# Antibody design review: the aromatic face of a cold shock protein

An exposed tyrosine sits among phenylalanines on the strands of this cold shock protein, forming an aromatic face bordered by acidic loops. The binder is an antibody Fv.

Target sequence: MATGTVDFFNDTGGYGFIDTEDSDEDVFFHMEDIDGPDLEEGQEVEFEIEQADKGPRAKNLTRL

Starting Fv: VH: QVQLVQSGAEVKKPGASVKVSCKGSGYISTRDSMHWVRQAPGQRLEWIGEILPLGDLTKYNQKFKGRVTLTVDISASTAYMELSSLRSEDTAVYYCARALVSRFLIIDIWGQGTLVTVSS VL: DVVMTQSPLSLPVTPGEPASISCRSSQSLLRSNGNSLLNWYLQKPGQSPQLLIYGVSNRYSGVPDRFSGSGSGTDFTLKISRVEAEDVGVYYCMQNLYAPITFGQGTKVEIK

Backbone model:
């Protein structure tokens, strides 16, 4: 279970990135991985990190 | 300073395909997305789609879905747009453009454009 | 699709005079965080588009302060306080809240 802040969110593309101390790389998320209300930049979040082929991906992303 | 350099002009017949390349002169981050936009003669700019290398994500304008494929070769710092089943109305200048990470999604660096002419 | 409508479509100006371009969207561009996702581009003759203003009113790096943007929701304005010869070209507004991303028809600014 990791925490971080939504750094960037692309409404038209449906993806964003999380800035977190729990990963050396920016953690990618897709709209489908959000559990609950839509997110916005600056929002603090809780999530699970899944290591995918091209880098870490957030799963079960929820607002804090 | 990042620059985007596109492949040269193309002349195609209806029914053919075209693949336009877009090479970055600097590092292309997996976090930076690449957009493709076209401009037919005398017409407004028309968005084709976006590719984000991280996550292999593509988003296409529904108008082009089924005919367009966007790809990125990260090791070559090169994005590609392939448009198939060409028609005369596809005659346009095709641009690639980098989107800078920000809460406004800033498309700030544009390639020089590639003229694709479709004629019988 | 969100329709972006600019006026005027042609704008001849005298050098040193102000210019004003209107852009209206068919849907609100206001995000829940209070930002409107409306950008302005200039396409000079024979060139690719270049970013002038992002997020309604933020000047992109290197853009002179004679360019300013305002508006919210569905109505937006780009102003040039004193038009210079290098400012000629076609100006486009663009929305990036709804896919597909859409542009206005363009406003051709010319020195008369």

Every structure and binding effect described here comes from computational prediction, with nothing measured. Numbering runs sequentially along each chain rather than following an antibody scheme.

## The aromatic face and its border

Design 1 makes heavy-chain p.Arg31Asn + light-chain p.Ala99Thr. The CDR-H1 arginine forms salt bridges with target Asp7 and Asp26 and rests on Phe17; the CDR-L3 alanine touches target Thr12. The predicted effect is negative, so the starting Fv remains the running best. No reliable pose emerges, leaving lost charge pairing as only a possible cause.

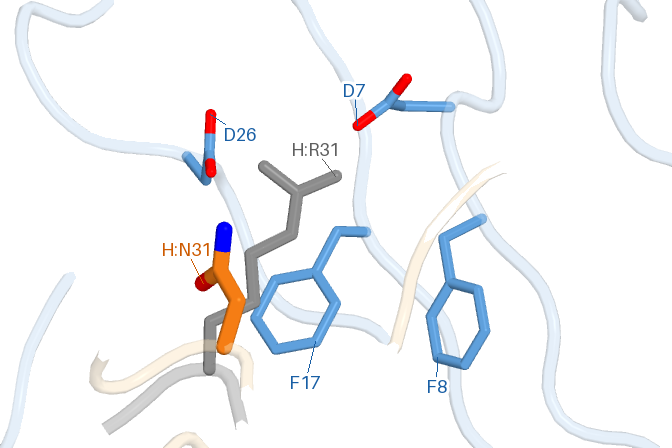
Heavy-chain p.Arg31Asn overlaid on the earlier pose, with the old side chain gray, the new one orange, and target Asp7, Phe17 and Asp26 blue. Here and below, any dashes link polar atoms that lie close in one sampled model; a bond that most other predictions lack is treated as absent in the text.

Design 2, heavy-chain p.Leu54Arg + p.Leu57Tyr, replaces CDR-H2 leucines that cover target Phe17 and Phe28, and Tyr15, Phe28 and His30, respectively. It scores about level with the running best and is set aside. The arginine pairs with target Asp26, while the tyrosine misses target Tyr15, so gains and losses may cancel.

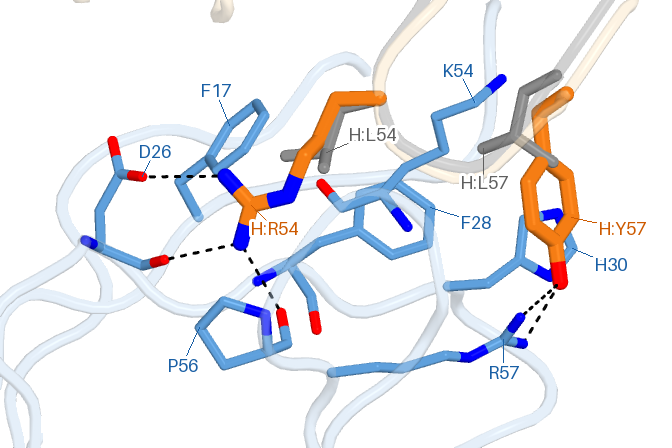
Heavy-chain p.Leu54Arg + p.Leu57Tyr with target Phe17, Asp26, Phe28 and His30.

Design 3, heavy-chain p.Gly55Trp, enlarges a CDR-H2 residue that only grazes target Lys54. The substitution is predicted to stabilize the complex and is kept. The indole spreads over target Phe28 and the segment around Pro56, and the added burial probably outweighs a lost salt bridge between heavy-chain Asp56 and target Lys54.

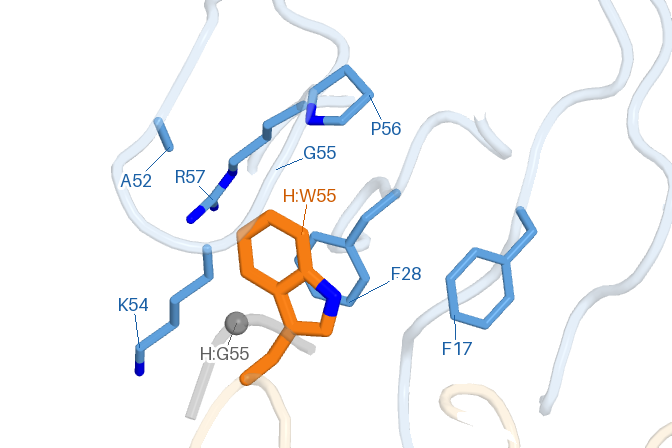
Heavy-chain p.Gly55Trp with target Phe28, Lys54 and Pro56.

Design 4 combines heavy-chain p.Leu57Tyr + p.Val101Gln. The leucine lies against target Tyr15, Phe28 and His30, and the CDR-H3 valine against target Phe8. It scores above the running best, and both substitutions carry forward. Packing persists, while the tyrosine hydrogen-bonds to target His30 and the Gly13 backbone, and the glutamine to target Tyr15. These bonds plausibly help, though neither substitution is isolated.

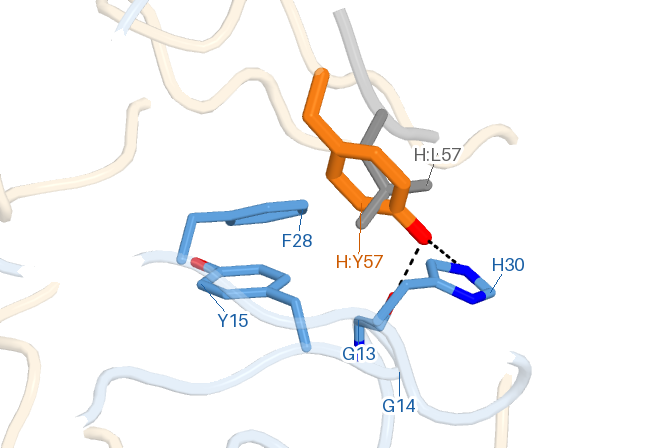
Heavy-chain p.Leu57Tyr with target Gly13, Tyr15, Phe28 and His30.

## The target's Thr12 loop and neighboring strands

Design 5 introduces light-chain p.Asn33Asp + p.Asn96Asp. The first asparagine has no steady partner, and the second hydrogen-bonds to target Thr12. The pair is predicted to destabilize the complex. Neither aspartate engages firmly, and light-chain Arg31 loses target Phe9 and Glu41. Repulsion from the acidic loops is a likely cause.

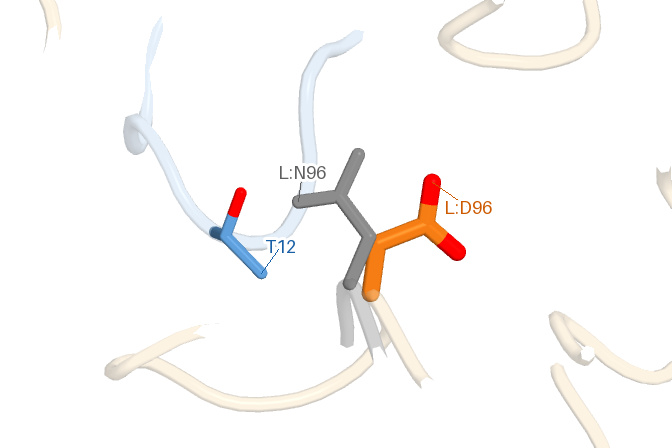
Light-chain p.Asn96Asp with target Thr12.

Design 6, heavy-chain p.Trp55Ala + p.Gln101Asn, trims the tryptophan lying on target Phe17, Asp26 and Phe28, and the glutamine on target Phe8 and Tyr15. The predicted effect is roughly neutral, and neither is kept. Alanine retains only target Phe28, while asparagine still bonds to target Tyr15. New hydrogen bonds from heavy-chain Ser33 and light-chain Ser32 may offset the lost packing.

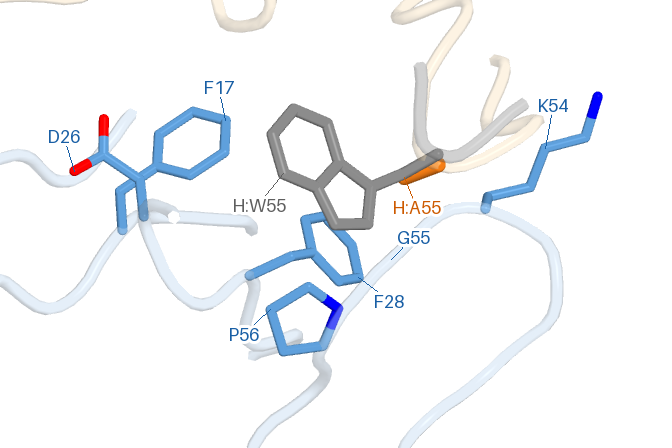
Heavy-chain p.Trp55Ala with target Phe17, Asp26 and Phe28.

Design 7 makes heavy-chain p.Arg31Pro + p.Lys59Met, replacing the arginine paired with target Asp7 and Asp26 and a lysine resting on target Gly13. It scores below the running best. Proline finds no lasting contact and methionine only brushes target Thr12, so the missing salt bridges may contribute.

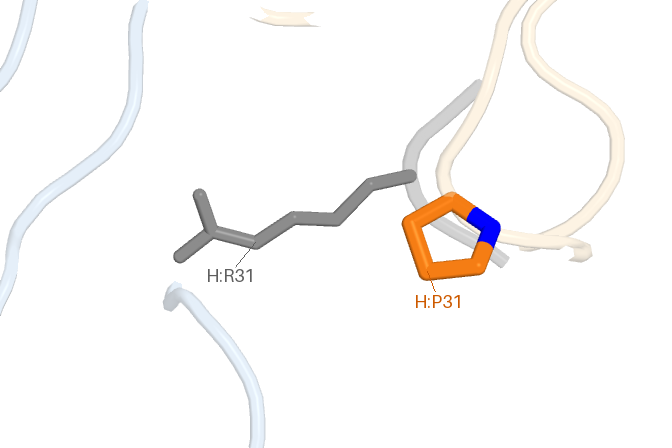
Heavy-chain p.Arg31Pro, with the earlier binder overlaid on the new pose and no target residue near enough to draw.

Design 8 joins heavy-chain p.Phe104Gly + light-chain p.Tyr98His. The CDR-H3 phenylalanine has no stable target contact, and the CDR-L3 tyrosine skims target Thr12. The predicted effect is positive, making this the running best. Glycine just reaches target Phe8, and histidine still skims target Thr12. Hydrogen bonds are both gained and lost elsewhere, and the contacts do not explain the improvement.

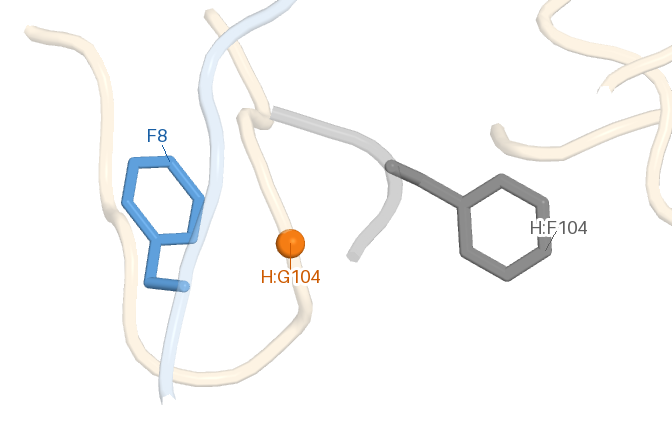
Heavy-chain p.Phe104Gly with target Phe8.

Design 9, light-chain p.Arg31Glu, reverses the charge of a CDR-L1 residue that pairs with target Asp11 and Glu41 and hydrogen-bonds to the Phe9 backbone. It scores far below the running best. Those interactions vanish and the glutamate sits near target Asp11, presumably turning attraction into repulsion.

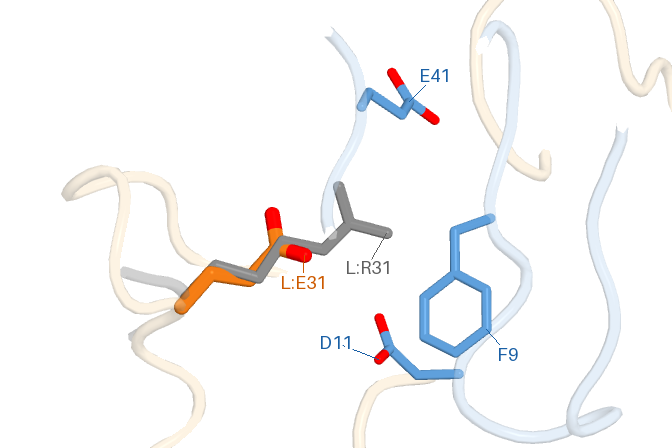
Light-chain p.Arg31Glu with target Phe9, Asp11 and Glu41.

## Along CDR-H2

Design 10 makes heavy-chain p.Glu50Asp + p.Tyr57Ala. The glutamate hydrogen-bonds to target Asn10 and Tyr15, and the tyrosine spans target Gly13, Tyr15, Phe28 and His30. The predicted effect is negative. Both replacements make only glancing contact, apparently being too short to reach their partners.

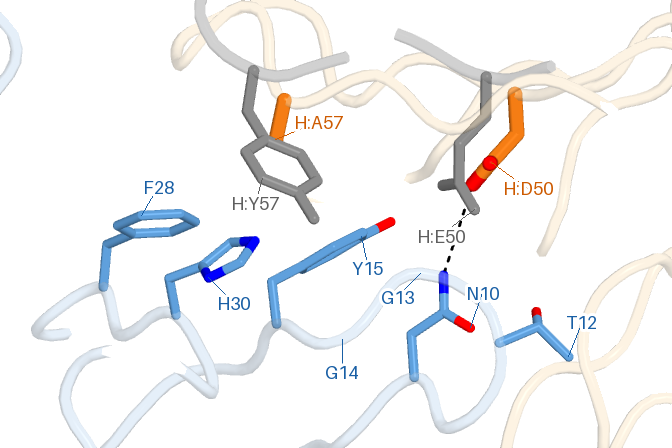
Heavy-chain p.Glu50Asp + p.Tyr57Ala with target Asn10, Tyr15, Phe28 and His30.

Design 11 combines heavy-chain p.Trp55Ala + light-chain p.His98Tyr. The tryptophan covers target Phe17, Phe28 and Lys54, while the histidine hardly meets target Thr12. This scores below the running best. Alanine again holds only target Phe28, and the restored tyrosine remains peripheral. Lost packing may matter, but the same alanine is tolerated in design 6, so the accompanying changes probably count too.

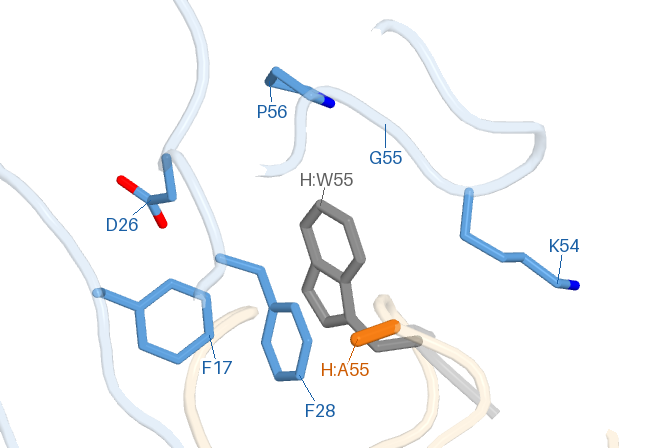
Heavy-chain p.Trp55Ala with target Phe17, Phe28 and Lys54.

Design 12, heavy-chain p.Leu54Lys + p.Leu100Lys, replaces one leucine that now only grazes target Lys54 and another, in CDR-H3, with no steady partner. The pair is predicted to stabilize the complex and carries forward. Heavy-chain Lys54 brushes target Glu25 and Lys54, while heavy-chain Lys100 stays unengaged. Direct contacts explain little; longer-range attraction to this acidic target is one possibility.

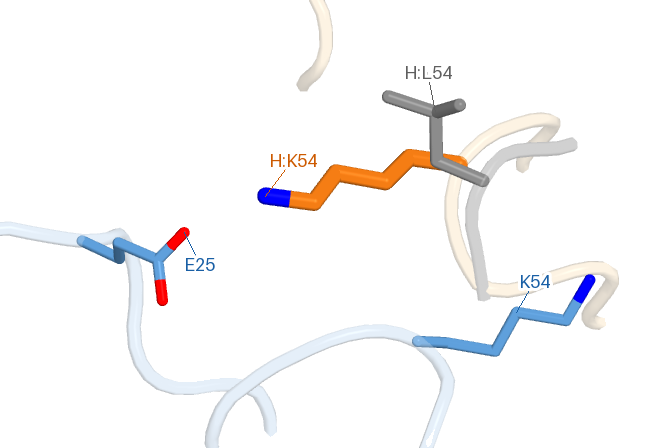
Heavy-chain p.Leu54Lys with target Glu25 and Lys54.

## The acidic patch at target Asp11 and Glu41

Design 13, light-chain p.Arg31Thr, puts a small neutral residue in place of the arginine linking target Phe9, Asp11 and Glu41. The predicted effect is negative. Threonine holds none of these partners, suggesting that losing them is costly even without repulsion.

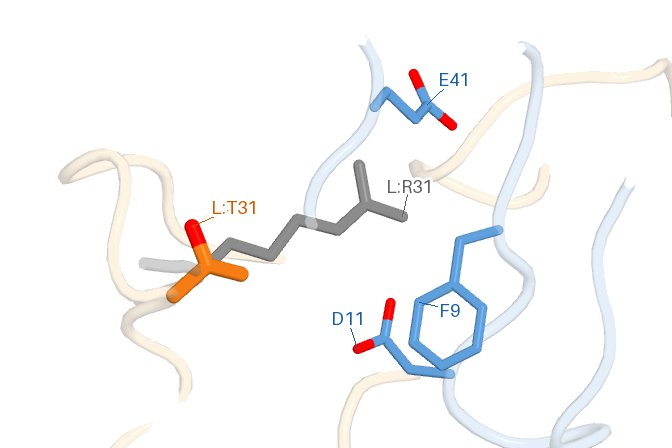
Light-chain p.Arg31Thr with target Phe9, Asp11 and Glu41.

Design 14 makes heavy-chain p.Tyr57Trp + light-chain p.Arg31Tyr. The original tyrosine bonds to target Gly13 and His30, and the arginine to the acidic patch. It scores far below the running best. Tryptophan preserves the aromatic packing but loses the bond to target His30, and the new tyrosine merely skirts the patch. Both losses may contribute.

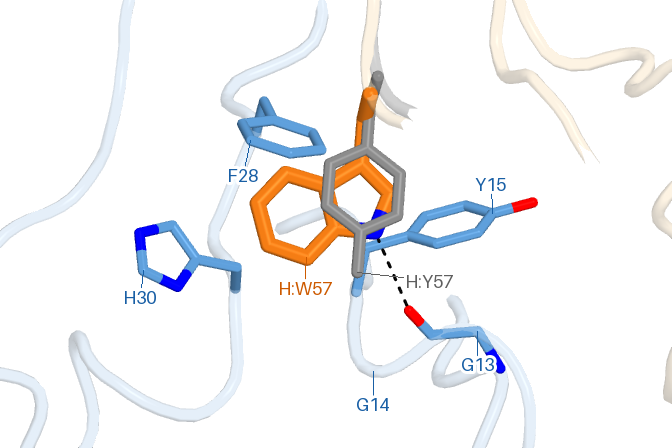
Heavy-chain p.Tyr57Trp with target Gly13, Tyr15, Phe28 and His30.

Design 15, heavy-chain p.Leu105Lys + light-chain p.Leu37Asn, changes a CDR-H3 leucine on target Phe8 and a CDR-L1 leucine at the edge of target Asp11. The predicted effect is strongly negative. Asparagine bonds to target Asp11, and lysine takes up target Glu41 and the Phe9 backbone, exactly the partners that light-chain Arg31 loses. The new bonds seem to displace a better arrangement.

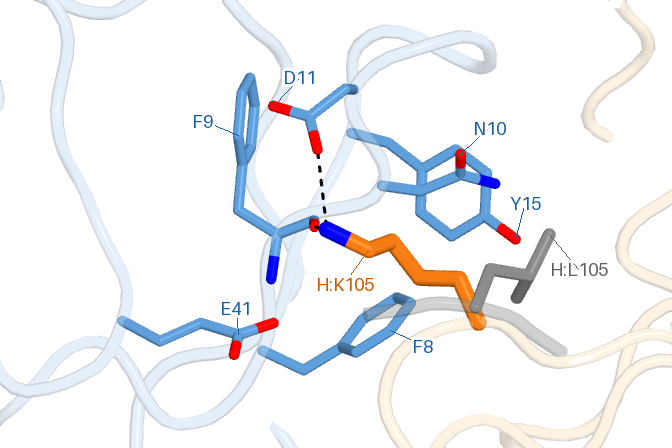
Heavy-chain p.Leu105Lys with target Phe8, Phe9 and Glu41.

Design 16 introduces light-chain p.Arg31Lys + p.Asn96Leu. The arginine holds target Phe9, Asp11 and Glu41, while the asparagine now lightly touches target Asp11 and Thr12. The pair is predicted to destabilize the complex greatly. Lysine keeps the salt bridges but misses the backbone bond, and leucine only brushes target Thr12. Charge alone may not replace the guanidinium group, although the leucine could share the blame.

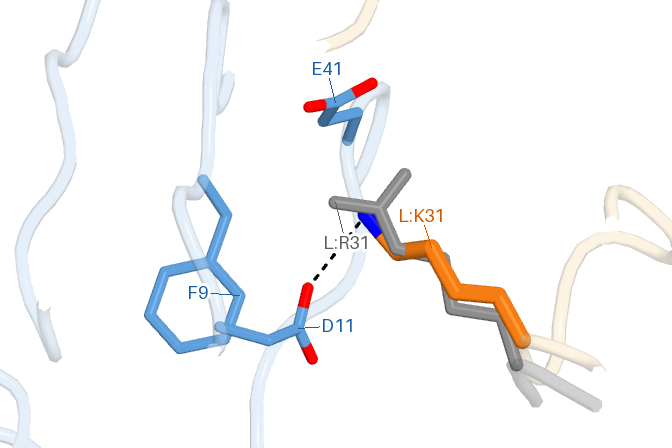
Light-chain p.Arg31Lys with target Phe9, Asp11 and Glu41.

## The surface around target Phe17 and Phe28

Design 17, heavy-chain p.Trp55Ser, removes the indole lying across target Phe17, Asp26, Phe28 and Lys54. It scores below the running best. Serine touches only target Phe28, which suggests that broad coverage helps in this background.

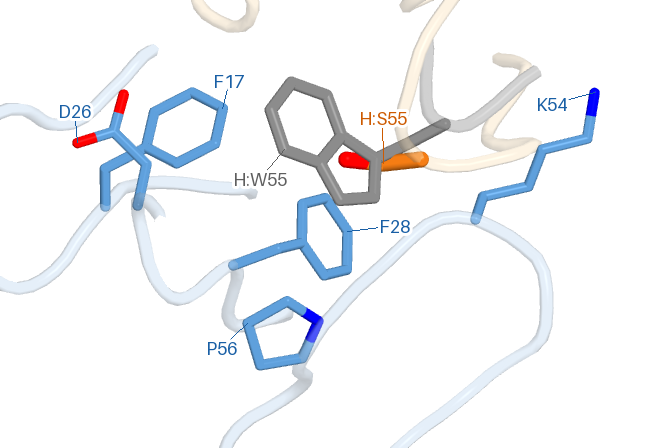
Heavy-chain p.Trp55Ser with target Phe17, Asp26, Phe28 and Lys54.

Design 18, heavy-chain p.Leu52Met + p.Trp55Leu, changes a leucine seated on target Tyr15, Phe17 and Phe28 along with that same tryptophan. The predicted effect is large and negative. Methionine loses target Phe28, and the new leucine misses target Asp26 and Lys54. Both remain hydrophobic, so shape probably matters here.

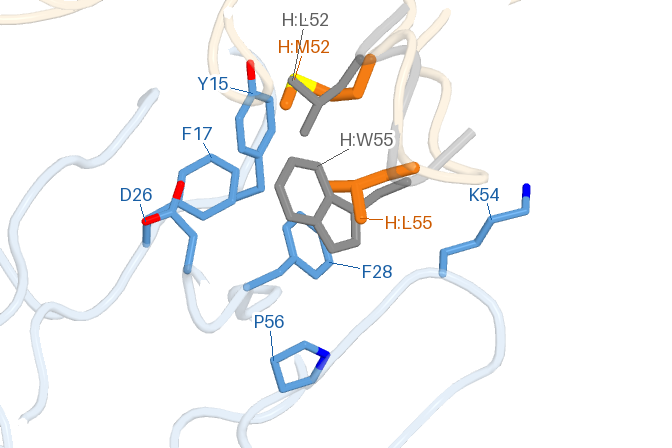
Heavy-chain p.Leu52Met + p.Trp55Leu with target Tyr15, Phe17 and Phe28.

## The whole interface

Design 12 is the overall best and scores far above the start, with moderate confidence in its predicted interface. It carries heavy-chain p.Leu54Lys + p.Gly55Trp + p.Leu57Tyr + p.Leu100Lys + p.Val101Gln + p.Phe104Gly and light-chain p.Tyr98His.

Final Fv: VH: QVQLVQSGAEVKKPGASVKVSCKGSGYISTRDSMHWVRQAPGQRLEWIGEILPKWDYTKYNQKFKGRVTLTVDISASTAYMELSSLRSEDTAVYYCARAKQSRGLIIDIWGQGTLVTVSS VL: DVVMTQSPLSLPVTPGEPASISCRSSQSLLRSNGNSLLNWYLQKPGQSPQLLIYGVSNRYSGVPDRFSGSGSGTDFTLKISRVEAEDVGVYYCMQNLHAPITFGQGTKVEIK

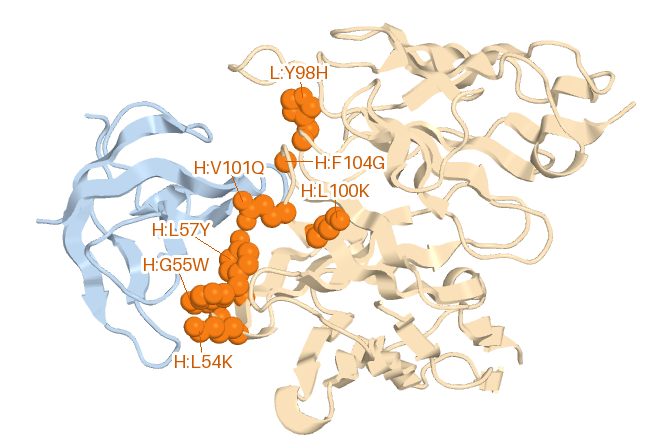
The final complex, with the target pale blue, the binder pale orange, and side chains that differ from the start as orange spheres.

Over the aromatic face, the predictions favor broad, well-fitted packing: heavy-chain Leu52, a large ring at heavy-chain Trp55, and a hydrogen-bonding ring at heavy-chain Tyr57. Heavy-chain Gln101 and Leu105 cover target Phe8, while heavy-chain Glu50 has the length to reach target Asn10.

At the acidic borders, they favor arginine, most clearly light-chain Arg31 and, on evidence from paired substitutions only, heavy-chain Arg31. Peripheral lysines may also help. They disfavor acidic side chains near target Asp11, shrinking the central CDR-H2 residues in most settings, and new positive charges that compete for the partners of light-chain Arg31.